The target is a tetratricopeptide repeat-containing protein from Pseudomonadota.

Target sequence: METFELDDLTHEQIKAFCQLGDEHLEGGDFKAAIGQYNLAWELIPEPKNNWEAATWVLAAIGDACFQGGFFTSAKEALEYAMTCPDAVGNPFLHLRLGQALYEKEETDRAADELMRAYMAAGDEIFDNDDPKYFAFLKTRAVI

Its binding site combines a helical surface with neighbouring loops and the C-terminal tail, and is addressed here by a 90-residue minibinder.

Starting binder sequence: SRKLLYDAKDATATVEFLDGSEETFSSKNGITLYEEEVSEDETIYYLAVKDDSGIYHYMPFKASNSSDENSVVRIRFEDGNGNVEEYDLK

Here is the predicted structure of the unmutated complex.
């Protein structure tokens, strides 16, 4: 007789899809990465925003969408992530939301989110991305 | 990473230093405080204040076990509703 609880199996399945998504992302296949992360997202029970898993799955979706140039989708995923556990104050989520907002020309909101990322992690969080985002923040902040 | 301690749209911050002096910062557009523990004996507090023009002013304040007279010892926030949050830093 199987002794596993449904939550353990679901958690393992979510992790497996996220790992496949990560492999596609590293390989530069952003649509395939997003596809795998969406499968993980479908497994999260309702209401999805009660779960810590929702936060890191939406972070992965938002990041893959951003890297793929799907800025509307990146913004939407990251906005929903902000309703999930431990999202507000997370420097990576604020960074990616700010960058997506910048690309969508919502520059006032972009400055707010990029400032939150800067406050949470300092200037080093900008080091691996296009320098234009930190340069933009410096037009809106005395740092 | 740094820990978010305070985030309000409309608030006044009063920063008290070891030498007894105070500085006051007000915003109706956003004020936040983050905490970074640099070592067992040193913590840095980062205040960001968004001015009326929408420009953020970023200010680090050091709280140290050393007798640096410029060490911050307290930060007090009062929001537009009169709610008070106070952080005793040493």

On the target, Met115, Tyr118, Met119 and Ala120 form a largely nonpolar patch beside the charged Asp112 and Arg116. A loop containing Val88 and Gly89 lies nearby, as does the end of the chain, from Arg140 to Ile143. All structures and outcomes described here are computed, with each effect judged at a predicted interface rather than measured. Each round alters the best binder so far, called the template.

In the first round, Glu37Gln leaves predicted affinity essentially unchanged. Neither the acid nor the amide at this position in the binder's fourth strand makes a lasting contact with the target, so the charge appears to matter little. The starting design remains the template.

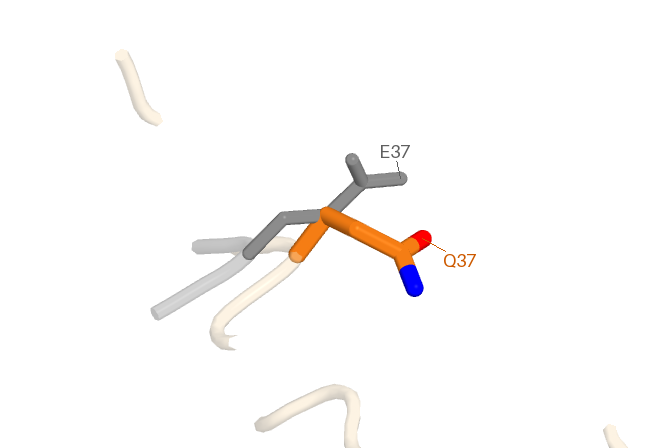
Close-up of Glu37Gln, with the old side chain gray and the new one orange; target residues, blue in these views, are too distant to appear here. Only one of the repeated predictions is pictured each time, with dashes for its possible hydrogen bonds; the text goes by what most predictions agree on, which may be fewer bonds.

Round two combines Leu4Gln, Tyr46Ala, Ala48Glu and Lys50Tyr, and is predicted to bind far worse. In the template, binder Ala48 rests against target Met119 and binder Lys50 forms a salt bridge with target Asp112, while the other two positions only graze the site. The variant cannot be placed reliably and is dropped. Putting an acid against methionine and removing a charge pair are both plausible causes.

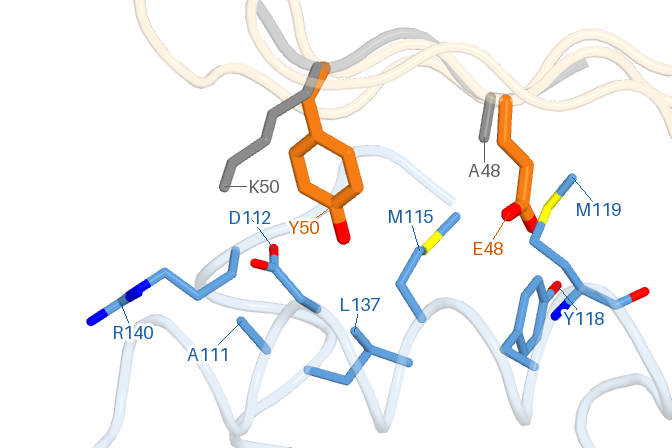
Ala48Glu and Lys50Tyr, laid onto the template's pose, with target Asp112, Met115 and Met119.

With Leu4Met, Gly54Asp and Tyr56Ile, predicted affinity is far lower, and no dependable binding mode emerges. Binder Leu4 and Gly54 are peripheral, but Tyr56, in the sixth strand, hydrogen-bonds to target Asp112 and lies against Met115 and Ala141. Isoleucine has neither the hydroxyl nor the reach of tyrosine, which may contribute. The template stands.

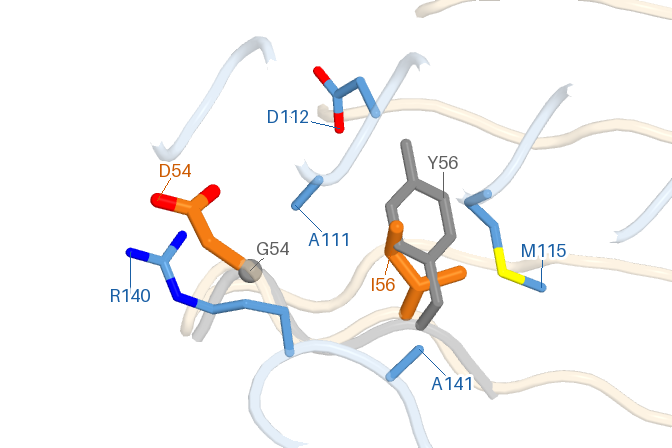
Tyr56Ile and Gly54Asp beside target Asp112, Met115, Arg140 and Ala141.

The single substitution Arg2Phe is predicted to be very harmful. From the binder's N-terminal loop, Arg2 hydrogen-bonds to the backbone of target Tyr118 and Met119. A phenyl ring cannot make such bonds, which probably explains why the variant has no convincing placement. It is not retained.

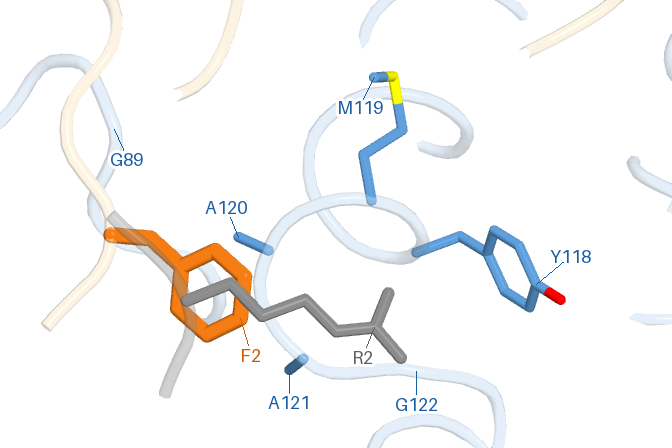
Arg2Phe near target Tyr118, Met119 and Ala120.

Round five introduces Arg2Ile, Ile31Val, Ile55Val and Tyr56Phe, and the variant is predicted to bind much worse. Binder Ile31 has no stable contact, whereas Ile55 leans on target Arg140 and Ala141. Positions 2 and 56 both lose their side-chain hydrogen-bonding groups, a likely cost, though without a trustworthy complex the effects cannot be traced. The set is discarded.

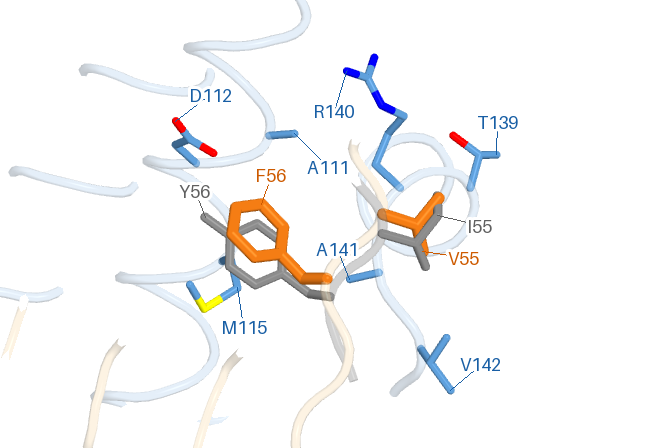
Tyr56Phe and Ile55Val with target Asp112, Met115, Arg140 and Ala141.

Together, Ser1Tyr, Asp7Tyr, Ala48Ile and Tyr58Phe lower predicted affinity. The binder's new Tyr1 reaches target Ala121, and its Ile48 adds contact with target Met115. However, position 7 loses its salt bridge to target Arg116, position 58 its backbone bond to target Val142, and the unchanged Arg2 its bonds to target Tyr118 and Met119. Extra packing seems not to repay these polar losses, and the template is kept.

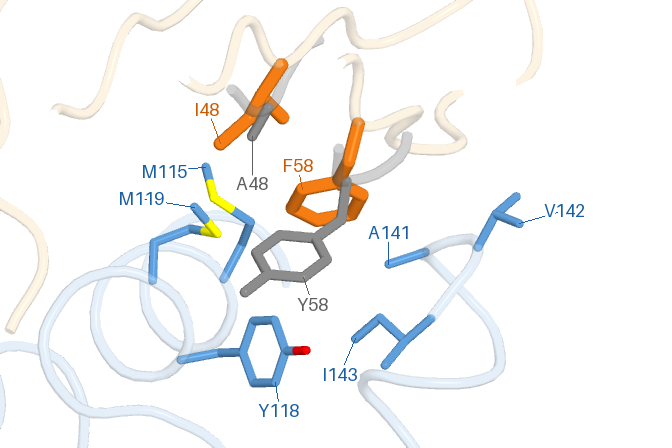
Tyr58Phe and Ala48Ile among target Met115, Tyr118, Met119 and Ile143.

In round seven, Arg2Phe, Leu4Phe, Ile55Lys and His57Leu are predicted to be strongly harmful. No clear bound arrangement is found, and none is adopted. Binder Lys55 would bring positive charge close to target Arg140, but Arg2Phe alone already produces a similar result, so little can be inferred about its companions.

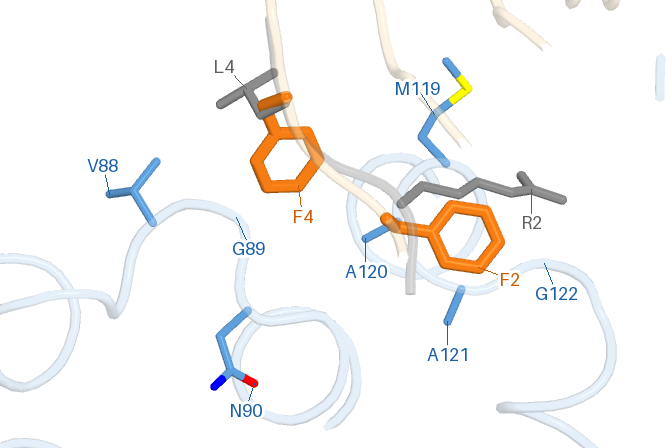
Arg2Phe and Leu4Phe, superimposed on the template's pose, with target Val88, Gly89, Met119 and Ala120.

Leu47Tyr, in the binder's fifth strand, gives a design predicted to bind worse. Both side chains merely brush target Met119, so the contacts do not explain the difference. Leucine stays.

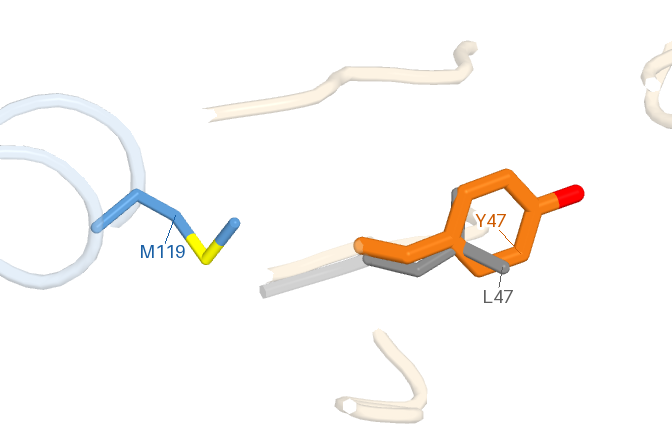
Leu47Tyr next to target Met119.

Round nine brings Pro60Glu, Phe61Tyr and Phe77Leu, and predicted affinity is higher. None of these positions, in the binder's sixth and seventh strands, touches the target consistently before or after. An indirect effect is possible, since proline generally fits poorly in a strand, but no single substitution can be credited. All three enter the template.

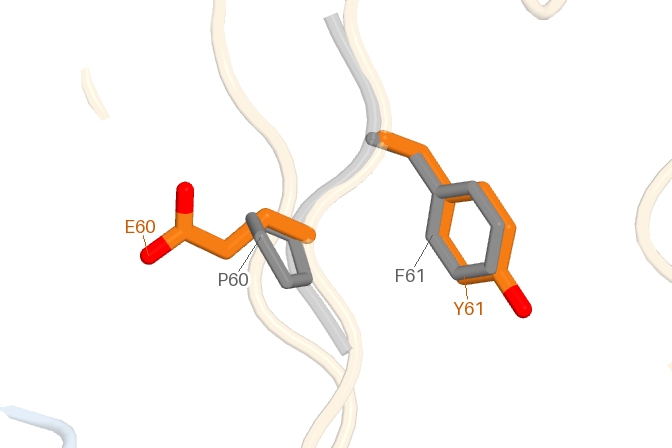
Pro60Glu and Phe61Tyr, with no target residue near enough to draw.

Glu35Ala is predicted to be helpful and is carried forward. This position in the binder's fourth strand has no persistent partner on the target with either side chain, leaving the gain unexplained by direct contact.

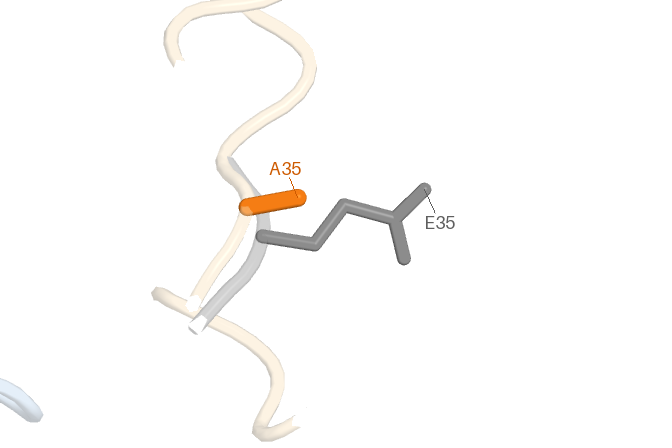
Glu35Ala, with no target residue within drawing range.

In round eleven, Arg2Asn raises predicted affinity. The shorter asparagine gives up the bond to target Tyr118 but still hydrogen-bonds to the backbone of Met119, and its main chain pairs with that of Ala120. Elsewhere, binder Ser1 meets target Pro91, binder Leu4 settles against target Gly89, and binder Thr32 hydrogen-bonds to target Arg116. Read alongside Arg2Phe, this suggests that the position needs a hydrogen-bond donor more than a positive charge. Asn2 joins the template.

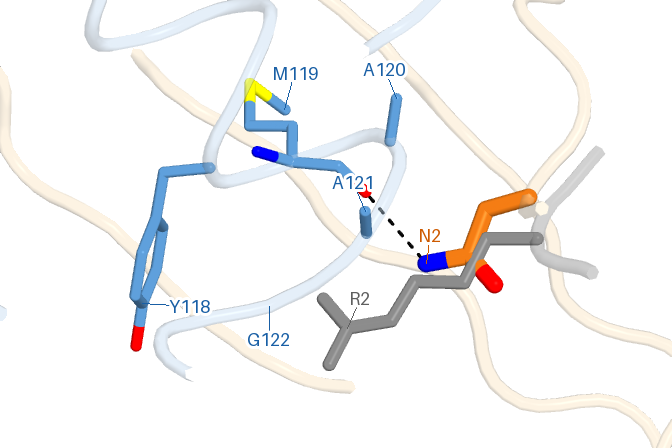
Arg2Asn alongside target Tyr118, Met119, Ala120 and Ala121.

A variant carrying Lys50Asn, Ile55Glu, Tyr56Arg and Tyr58Met is predicted to bind far worse. It removes the lysine paired with target Asp112, along with the tyrosine rings that together cover target Met115, Tyr118, Met119, Ala141 and Ile143. Losing so much complementary surface at once may be why no reliable complex is obtained. The template is unchanged.

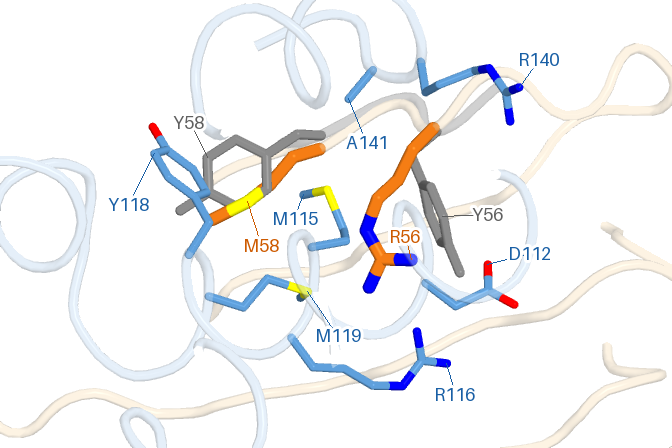
Tyr56Arg and Tyr58Met, placed in the template's pose, with target Asp112, Met115, Tyr118 and Met119.

Round thirteen makes Thr32Gln, Leu33Tyr and Tyr34Leu in the fourth strand, and predicted affinity is much lower. Binder position 32 loses its hold on target Arg116 and Met119, while position 33 remains marginal. Leu34 only skims target Met119, where tyrosine lay against Gly89, Met119 and Ala120. The bond from binder Tyr56 to target Arg116 also disappears. The strand seems to loosen its grip, and the set is rejected.

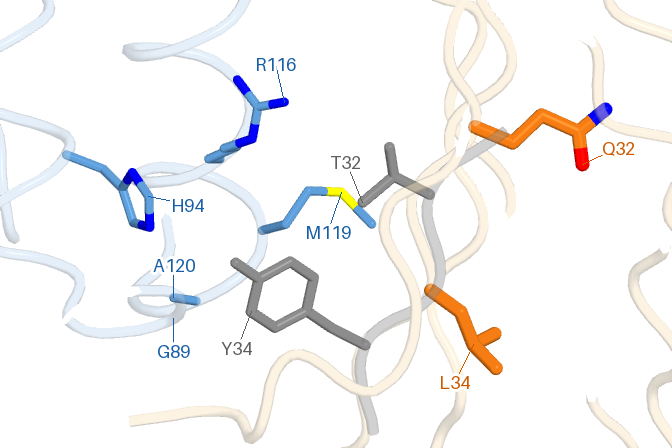
Tyr34Leu and Thr32Gln facing target Gly89, Arg116, Met119 and Ala120.

Next come Thr32Ile, Tyr34Met, Glu36Gln and Glu40Ser, with which the design is predicted to bind better. Binder Ile32 stays against target Met119, and binder Met34 fits against target Arg116, Met119 and Ala120; positions 36 and 40 make no regular contact. The gain comes despite lost hydrogen bonds from binder positions 32 and 56 to target Arg116, and from the backbone of binder Tyr58 to target Val142. Better nonpolar fit may compensate, or removing acids may suit this acidic target, but the round cannot separate these explanations. All four are carried forward.

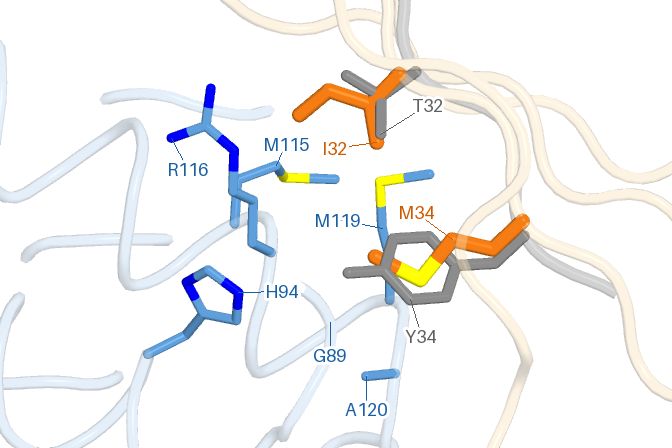
Tyr34Met and Thr32Ile facing target Met115, Arg116, Met119 and Ala120.

In round fifteen, Ile32Tyr, Tyr46Ile and Leu47Phe are predicted to be very harmful. Binder Tyr32 gains a hydrogen bond to target Arg116, and binder Ile46 closes on target Met119. Yet binder Ser1 leaves target Pro91, and binder Asn2 exchanges its earlier hydrogen bonds for a different one to the backbone of target Ala120. The local gains may come at the expense of the N-terminal loop. The template stands.

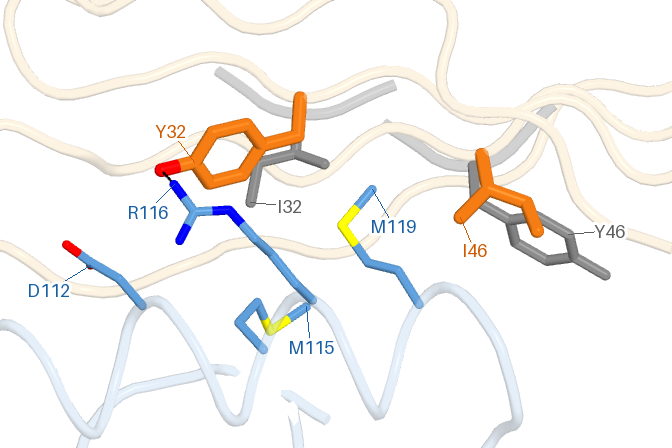
Ile32Tyr and Tyr46Ile with target Asp112, Met115, Arg116 and Met119.

After Ser1Leu, Met34Phe and Leu47Tyr, predicted affinity is lower. Binder position 1 loses target Pro91, and position 34 trades contact with target Arg116 for Gly89. Either could matter, but Leu47Tyr is unfavorable alone on an earlier template and may contribute here too. None is kept.

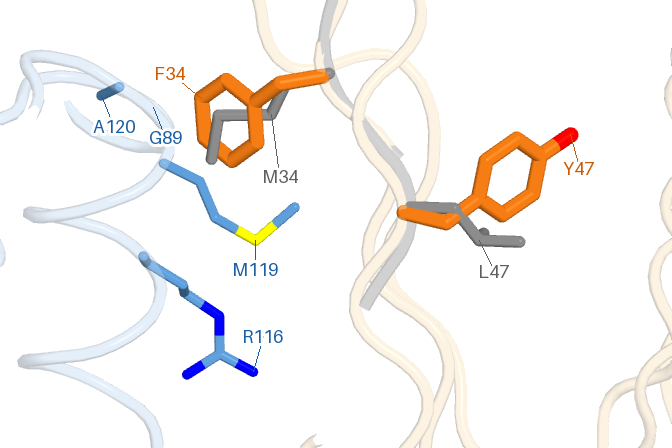
Met34Phe and Leu47Tyr near target Gly89, Arg116, Met119 and Ala120.

Round seventeen tests Leu4Phe, Ala48Glu and Tyr58Leu, a combination predicted to bind much worse. Binder Leu58 gives up the tyrosine's broad packing and only grazes target Val142, while binder Glu48 presses an acid against target Met115 and Met119. Binder Phe4 reaches target Arg116 and Met119, and fourth-strand contacts shift from position 32 to its neighbours. Lost aromatic cover and a poorly accommodated charge are likely costs, and the variant is set aside.

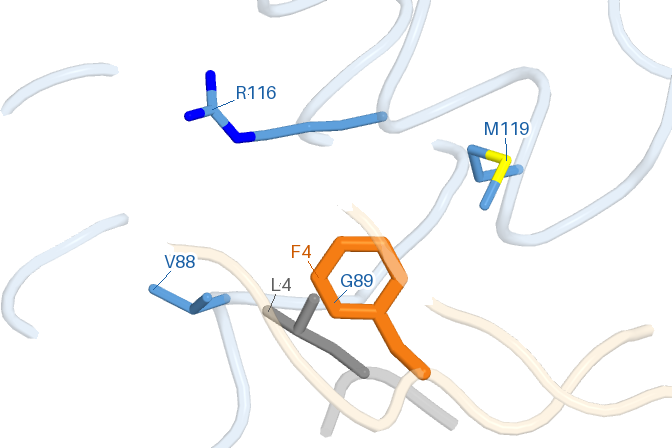
Leu4Phe beside target Val88, Gly89, Arg116 and Met119.

Ser1Met, Asn2Lys, Leu18Ala and Met34Tyr are together predicted to be harmful. Binder Met1 loses target Pro91, and binder Tyr34 lacks the methionine's contact with target Arg116. Binder Lys2 still bonds to target Met119 but drops the main-chain pairing with Ala120, while position 18 stays uninvolved. Several small losses may add up, and the template is retained.

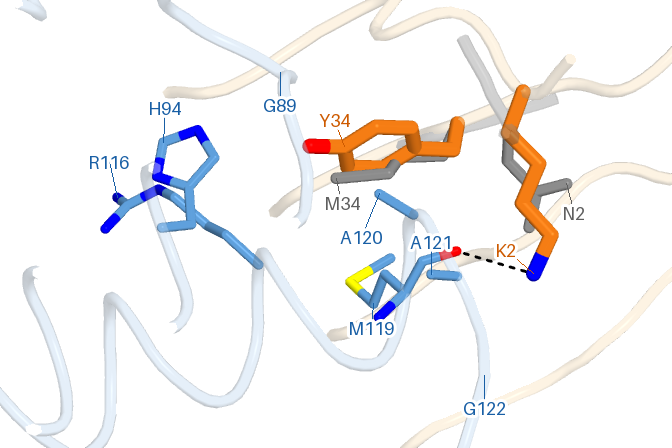
Met34Tyr and Asn2Lys with target Arg116, Met119, Ala120 and Ala121.

The best design overall is the template from round fourteen, whose predicted affinity is far higher than the starting design's and whose interface is modelled with confidence. It carries Arg2Asn, Thr32Ile, Tyr34Met, Glu35Ala, Glu36Gln, Glu40Ser, Pro60Glu, Phe61Tyr and Phe77Leu.

Final binder sequence: SNKLLYDAKDATATVEFLDGSEETFSSKNGIILMAQEVSSDETIYYLAVKDDSGIYHYMEYKASNSSDENSVVRIRLEDGNGNVEEYDLK

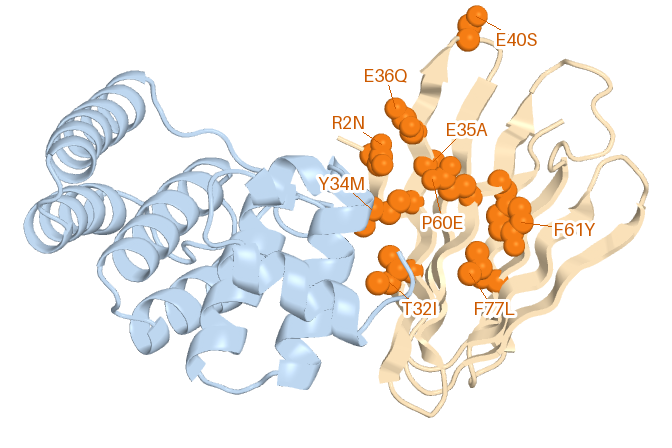
The final complex, with the target pale blue, the binder pale orange and the side chains that differ from the start as orange spheres.

The predictions favor a binder that surrounds target Met119 with nonpolar surface: aliphatic Ile32, flexible Met34, small Ala48 and aromatic Tyr58. Around this patch they favor matched polar groups, with binder Asp7 opposite target Arg116, and binder Lys50 and the Tyr56 hydroxyl opposite target Asp112. Binder Ile55 and Tyr56 also hold the target's tail, through packing and backbone pairing. Most of these preferences rest on grouped substitutions. The clearest isolated one is at binder position 2, where a compact hydrogen-bond donor suits the target backbone around Met119.

The predictions disfavor phenylalanine at binder position 2 and tyrosine at 47, as well as combinations that put an acid at 48, enlarge Ser1 or replace the tyrosines at 56 and 58. They do not reliably reward added contacts when established ones are disturbed, and they can favor substitutions away from the interface, such as Glu35Ala.